# Reading a nanobody interface on a nuclease domain

The starting design is a 120-residue nanobody (VHH) modelled against a Phage-Barnase-EndoU-ColicinE5/D-RelE like nuclease 3 domain-containing protein, possibly just one domain of it. All structures and binding outcomes here are computed, not measured.

Target sequence: MLMRPKRIISHEFESIFNGNIILDYDIEQKLNNKHKVYKEDLLDVISDPYLIVMRATQKSPINTSRITSSGIVYEILCESESNRVMFVVGRLFKDGNLFIITAYWANNSLAAFYYQESEALRNE

Starting binder: EVQLAESGGGLVEPGGSLRLSCAASGRISDIVTMGWGRQAPGKQRELVATILGEVLIYYVDSVKGRFTISRDNAKNTVYLQMNSLKPEDTAVYYCNAFTLDDDGDKQDSWGQGTQVTVSS

Folding the sequences together gives this model.
Amino acid sequence: MLMRPKRIISHEFESIFNGNIILDYDIEQKLNNKHKVYKEDLLDVISDPYLIVMRATQKSPINTSRITSSGIVYEILCESESNRVMFVVGRLFKDGNLFIITAYWANNSLAAFYYQESEALRNE
Amino acid sequence: EVQLAESGGGLVEPGGSLRLSCAASGRISDIVTMGWGRQAPGKQRELVATILGEVLIYYVDSVKGRFTISRDNAKNTVYLQMNSLKPEDTAVYYCNAFTLDDDGDKQDSWGQGTQVTVSS
């Protein structure tokens, strides 16, 4: 397999993430009630082999209010088995666990980014 | 909350060029994506071009190689350079911003739209 072309994928995320998510009760209630995102949806989409992972920028209010010295915030585009795209924001700790900050079903522009970036990976 | 102001539409001949501008104001640090959609008469609005963060850019296939999206961070302004315009590009063009607030609540914001007409 040839080395993949450069992508907007964080290599540090791939080397650290252990596959486990942390979902606090208060965050889970907000996601269920406001975003209609459930724990099983998160477990589904995070298993997507074609995750599109970007470090969160300092300019985003959610990133600045959530960034601490102990972990790095990532923005993740991922697809469910039912072909719905999700935008997930999480803090990756050094132990490999991903703390879920927020998540929501992608709008058309985020979905378009997911398919653009993942399409090349799927054809390799 | 984010406010979007478009300008730059007009009437142009096939093969001509136009440059659209969209200035963002308000809680601009909430912005995740900025971009452009368009709606032709009798059709649904479609995504044309968008920027995610600082580097990731998307174009719909019908405009690739002809349209260029760019951003001026100092002015909080996104541009759409439209070259080699075709009658099929005739539409109202809308600026779009997708935002997240401190609570993680999302909002899609749309401008008022600017008419682009490509006519021989």
């Amino acid at each position: 397999m040839l080395m993949r072309p450069k992508r907007i994928i964080s290599h540090e995320f791939e080397s650290i993430f252990n596959g486990n998510i942390i979902l606090d009760y208060d965050i889970e209630q907000k996601l269920n009630n406001k975003h209609k995102v459930y724990k099983e949806d998160l477990l589904d989409v995070i298993s997507d082999p074609y995750l599109i992972v970007m470090r969160a920028t300092q300019k985003s209010p959610i990133n600045t209010s959530r960034i601490t010295s102990s972990g790095i915030v990532y923005e993740i585009l991922c697809e469910s088995e039912s072909n719905r795209v999700m935008f997930v924001v999480g803090r990756l700790f050094k132990d490999g666990n991903l703390f879920i900050i927020t998540a929501y079903w992608a709008n058309n522009s985020l979905a378009a980014f997911y398919y653009q970036e993942s399409e090349a990976l799927r054809n390799e | 909350e984010v406010q979007l102001a478009e300008s730059g539409g007009g009437l142009v001949e096939p093969g001509g060029s136009l440059r659209l501008s969209c200035a963002a104001s308000g809680r601009i640090s909430d912005i995740v994506t900025m971009g452009w959609g368009r709606q032709a008469p009798g059709k649904q609005r479609e995504l044309v071009a968008t920027i995610l963060g600082e580097v990731l850019i998307y174009y719909v296939d019908s405009v690739k190689g002809r349209f260029t999206i760019s951003r001026d961070n100092a002015k909080n302004t996104v541009y759409l350079q439209m070259n080699s315009l075709k009658p099929e590009d005739t539409a109202v063009y809308y600026c779009n911003a997708f935002t997240l607030d401190d609570d993680g609540d999302k909002q899609d914001s749309w401008g008022q739209g600017t008419q682009v007409t490509v006519s021989s």

Numbering is sequential along each chain, with no antibody scheme. The binder's CDR2 lies against a target helix, with T50, L52, L56 and Y58 gathered around the target's F113. In CDR3, F98, L100 and K106 rest on the target's Y104, while D105 forms salt bridges with the target's K30 and K34.

Each candidate makes one substitution in the incumbent, the best binder so far, and is compared with it.

## Side chains across the binding loops

Could D to K at position 30 give the binder a tighter hold on the target? Yes, a tighter hold is predicted. This CDR1 aspartate only grazes the target's P61, whereas lysine lies against Q58 and forms a salt bridge with E75. A long, positive side chain probably suits this acidic neighbour better than a short, negative one. The binder's V32 and T33 also gain contact with the target's L110. The candidate becomes the incumbent.

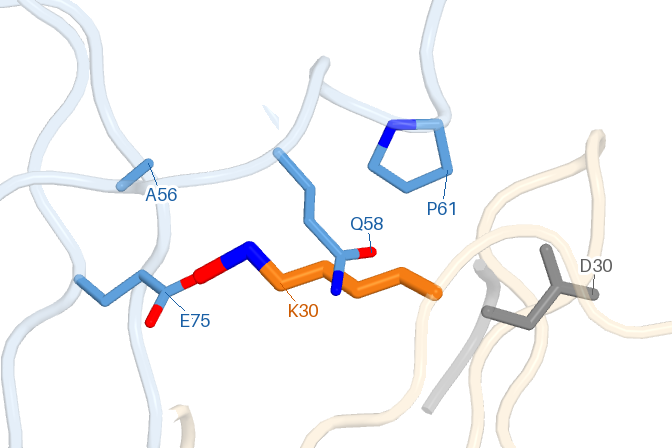
D to K at position 30, with the old side chain gray, the new one orange and target residues A56, Q58, P61 and E75 blue. The close-ups each come from a single predicted structure, whose polar contacts are dashed; the text counts only contacts that most of the models share.

Does I to Y at position 51 hurt or help binding? It hurts, in the prediction. Both side chains at this CDR2 position only brush the target's F113, so the ring adds bulk without useful contact. A hydrogen bond from the binder's D108 to the target's N107 disappears, hinting at an indirect disturbance. Isoleucine stays.

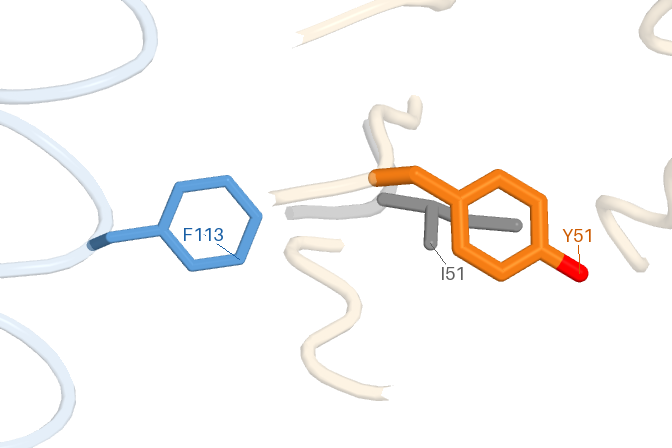
I to Y at position 51, beside the target's F113.

Would D to F at position 102 improve, impair or maintain binding? It likely maintains predicted binding. This CDR3 aspartate skims the target's P61, and phenylalanine merely skims P61 and N63. The position seems too peripheral for a hydrophobic ring to matter, and the incumbent stands.

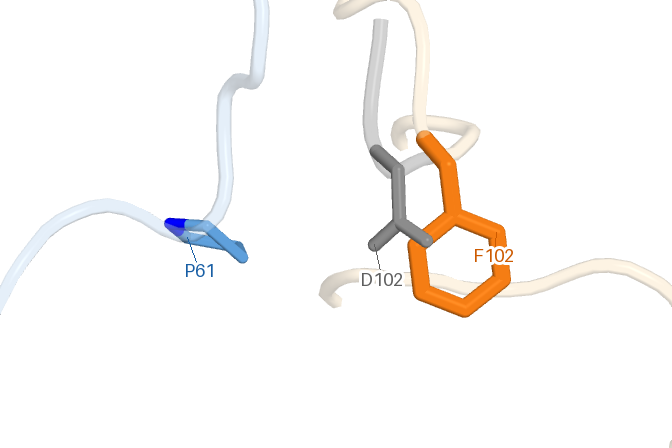
D to F at position 102, near the target's P61.

## The CDR2 face and neighbouring CDR1

Does V in place of L at position 56 make the binder bind better? No, predicted binding is far worse. Leucine in CDR2 nestles against the target's R7, I8 and F113, but with valine the model finds no reliable placement for the binder. The shorter side chain may be unable to span that patch, so leucine is kept.

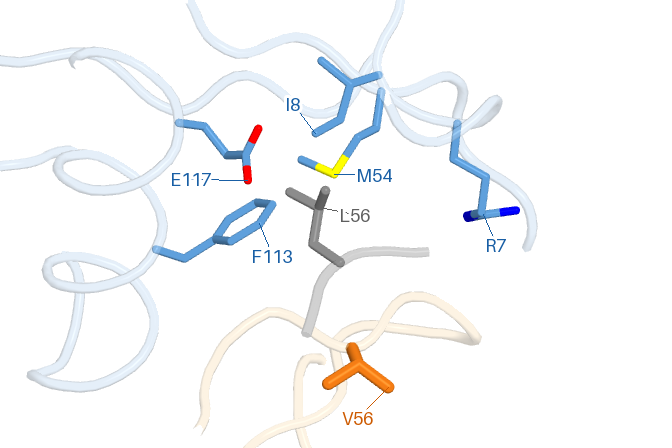
L to V at position 56, with target residues R7, I8, M54, F113 and E117.

Could L to K at position 52 tighten the hold? Yes, the modelled hold is tighter. Leucine in CDR2 touches the target's M54 and F113. Lysine keeps both, adds L110 and makes a salt bridge with E75. Its hydrocarbon stem plausibly serves the nonpolar patch while its charged tip reaches the acid. The binder's T50 also gains a hydrogen bond to the target's S109. This candidate takes over as incumbent.

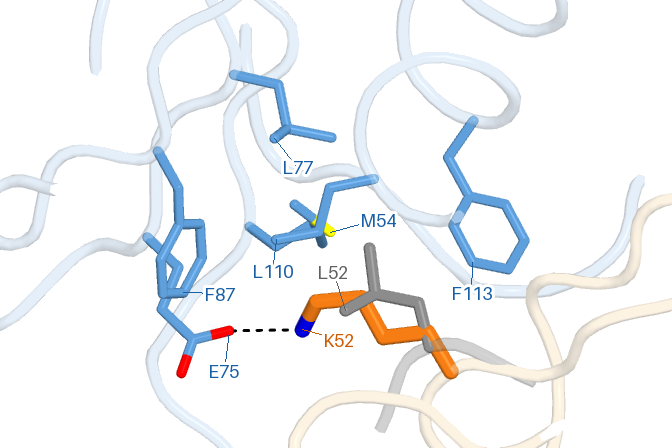
L to K at position 52, among the target's M54, E75, L77, F87, L110 and F113.

Is I to T at position 31 a help or a hindrance? It is a large hindrance to predicted binding, leaving no dependable arrangement of the complex. This CDR1 isoleucine has no consistent contact with the target, so contacts do not explain the loss. It may support the loop's shape in a way that smaller, polar threonine cannot. Isoleucine remains.

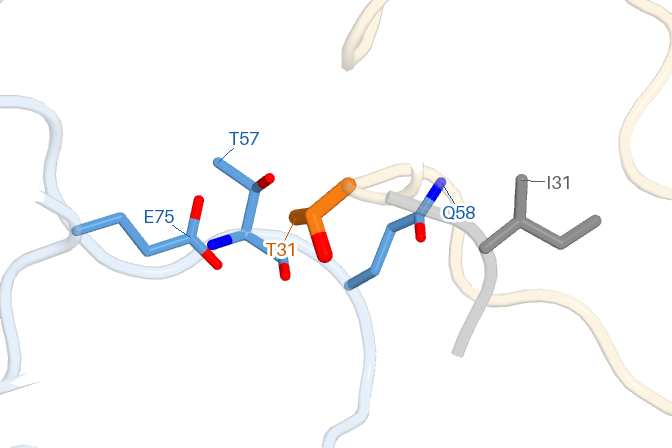
I to T at position 31, overlaid on the incumbent's pose near the target's T57, Q58 and E75.

Is T to I at position 50 likely to improve, impair or maintain binding? It is expected to impair binding severely. Threonine in CDR2 sits against the target's S109 and F113 and hydrogen-bonds to S109. With isoleucine, the binder has no trustworthy docking position. The likely problem is a larger side chain with no hydroxyl in a snug, partly polar spot. The candidate is dropped.

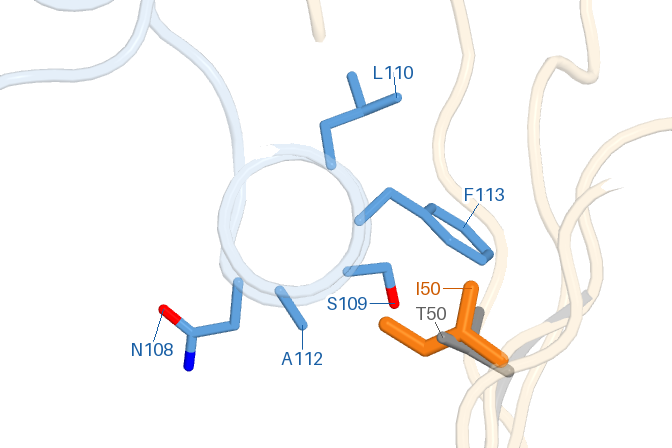
T to I at position 50, overlaid on the incumbent's pose beside the target's N108, S109, L110, A112 and F113.

Does Y to V at position 58 raise binding? No, computed binding falls sharply. Tyrosine in CDR2 covers the target's A112 and F113. Valine touches both and Q116 too, so the contact partners alone do not account for the fall. A broad ring may cover this helix better, and the binder's N96 also loses its hydrogen bond to the target's S109. Tyrosine stays.

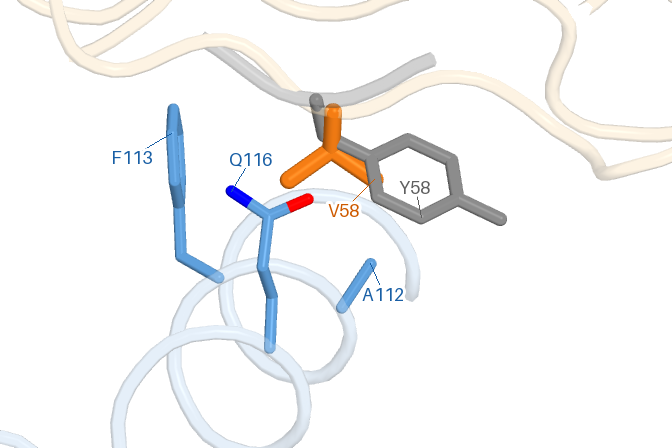
Y to V at position 58, facing the target's A112, F113 and Q116.

Could K to F at position 52 give a firmer grip? No, a looser grip is predicted. Phenylalanine retains the target's M54, L110 and F113 and adds L77 and F87. However, the salt bridge to E75 goes, as does the bond from the binder's T50 to the target's S109. A rigid ring may fit awkwardly here despite touching more residues. The incumbent keeps lysine.

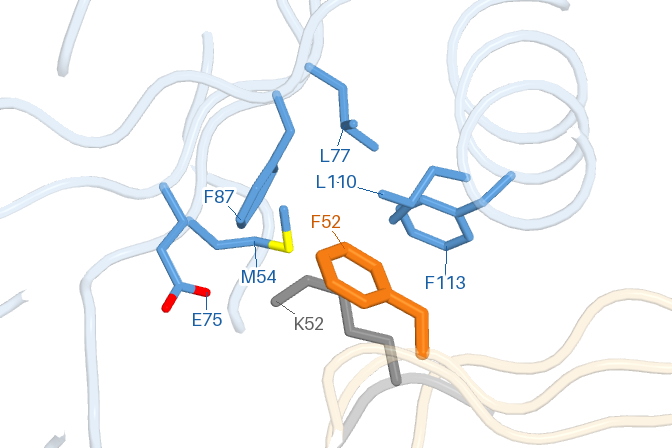
K to F at position 52, among the target's M54, E75, L77, F87, L110 and F113.

Does L to A at position 56 help or hurt? It hurts modelled binding. Leucine in this incumbent meets the target's F113 and E117, while alanine hardly reaches even M3. The binder shifts, and its T33 loses the target's L110 and F113. Both shorter replacements suggest that leucine's reach matters, though contacts do not explain why valine's penalty is larger. Leucine is retained.

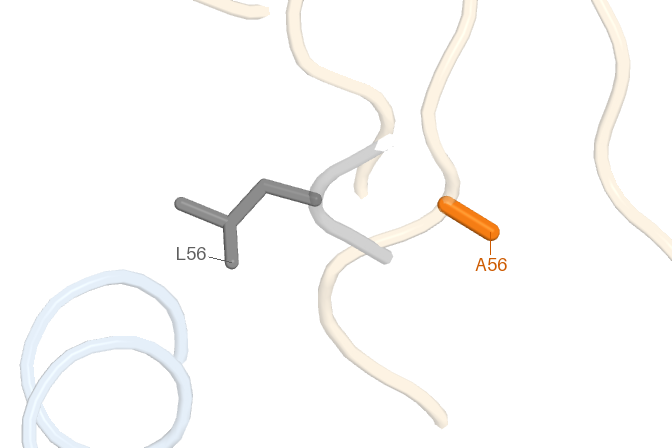
L to A at position 56, with the old binder overlaid on the new pose and no target residue near enough to draw.

## The CDR3 patch and the other loops

Will K to P at position 106 improve, impair or maintain binding? It likely improves predicted binding. Lysine in CDR3 leans on the target's Y104, and proline fits against both Y104 and H35. The binder's neighbouring D105 gains a hydrogen bond to that histidine. Proline's compact ring may suit the space while steadying the loop. The candidate is the new incumbent.

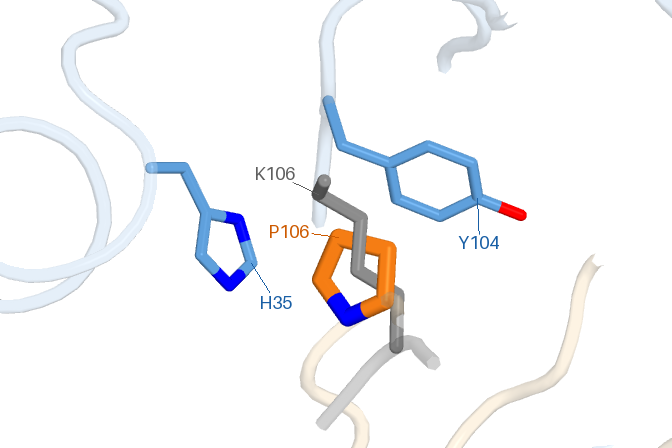
K to P at position 106, beside the target's H35 and Y104.

Does K to L at position 52 make the binder bind better? Yes, predicted binding goes up. Lysine here bridges to the target's E75 and touches F87, L110 and F113. Leucine gives up the bridge and settles against M54, L110 and F113, while the binder's framework L47 regains the target's S109.

This reverses an earlier gain, and contacts do not fully explain why. The binder now carries P106, so the preference may depend on context, and its K30 can still pair with the target's E75. Leucine is carried forward.

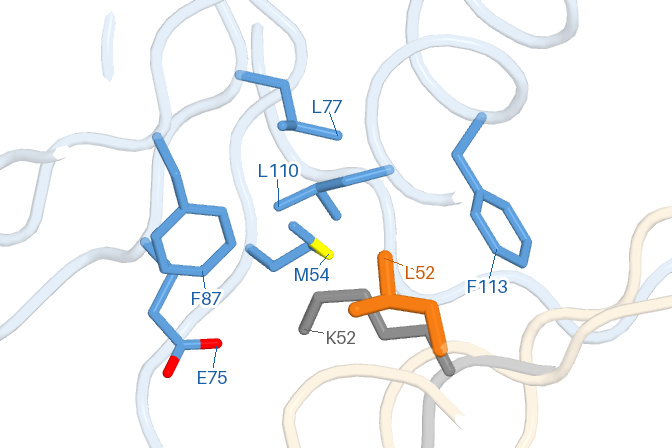
K to L at position 52, among the target's M54, E75, L77, F87, L110 and F113.

Could S to F at position 29 strengthen the hold? No, the computed hold stays similar. This CDR1 serine has no lasting target contact, while phenylalanine rests on the target's S60 and P61. Touching this outlying loop apparently adds little, and serine remains.

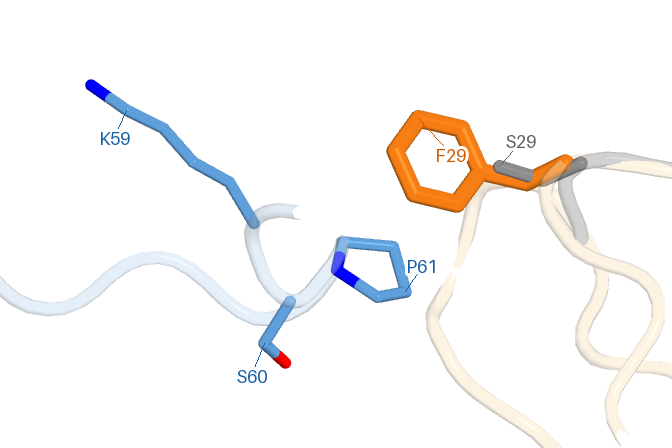
S to F at position 29, near the target's K59, S60 and P61.

Does Y to D at position 58 hurt or help binding? It hurts greatly, according to the model, which cannot settle on a placement for the binder. Tyrosine's cover over the target's A112 and F113 gives way to a small, charged group. Together with the valine result, this suggests that the surface needs a broad side chain. The incumbent stands.

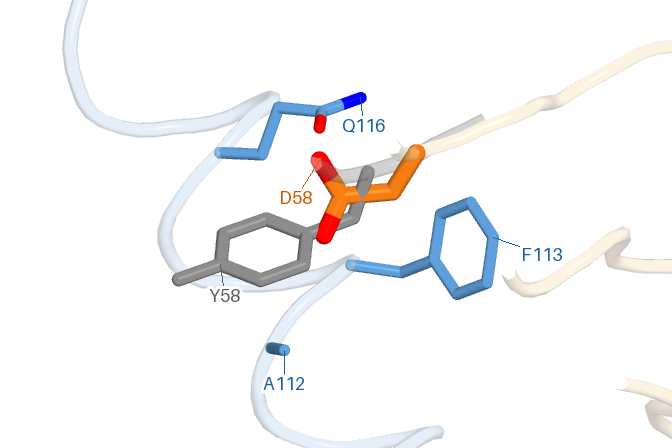
Y to D at position 58, facing the target's A112, F113 and Q116.

Would P to F at position 106 improve, impair or maintain binding? It is predicted to impair binding heavily. Phenylalanine keeps proline's contacts with the target's H35 and Y104 and adds F87 and T102, but the binder's D105 loses its hydrogen bond to H35. Extra bulk and the loss of proline's backbone constraint may unsettle the loop. Proline stays.

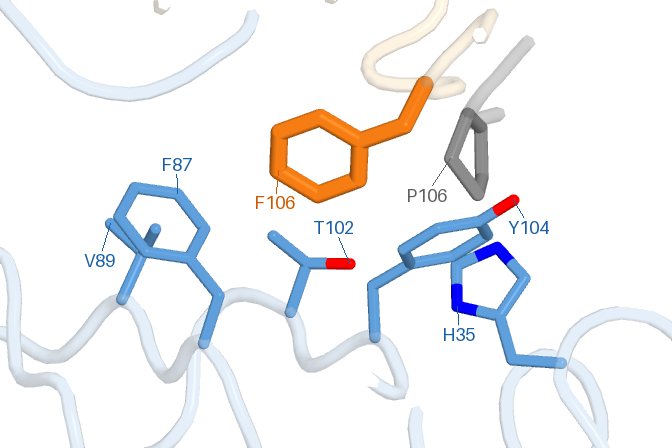
P to F at position 106, with the target's H35, F87, V89, T102 and Y104.

## The interface as a whole

The best design carries D to K at position 30 and K to P at position 106, with position 52 back at leucine. Its predicted binding is far better than the starting design's, and the model places it with confidence.

Final binder: EVQLAESGGGLVEPGGSLRLSCAASGRISKIVTMGWGRQAPGKQRELVATILGEVLIYYVDSVKGRFTISRDNAKNTVYLQMNSLKPEDTAVYYCNAFTLDDDGDPQDSWGQGTQVTVSS

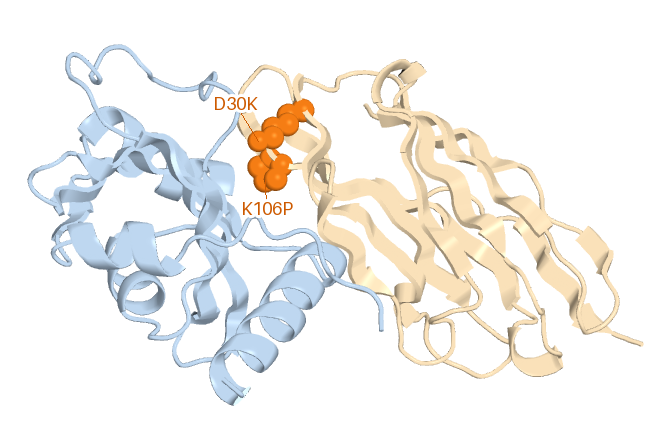
The final complex, with the target pale blue, the binder pale orange and side chains that differ from the start as orange spheres.

The predictions favor a binder that covers the target's helix around F113 with small, polar T50, leucine's reach at 56 and a broad ring at 58. Position 52 suits an aliphatic side chain, with leucine preferred once P106 is present. Lysine at binder position 30 complements the target's E75, and compact P106 fits beside the target's H35 and Y104. The binder's F98 and L100 on Y104, and its D105 against the target's K30 and K34, also carry the interface, although no candidate tests them.

The predictions argue against shrinking binder positions 56 or 58, swapping T50 for isoleucine or I31 for threonine, and putting aromatic rings at 51, 52 or 106. Phenylalanine at peripheral positions 29 or 102 brings no expected gain, so fit appears to matter more to this target than added contact.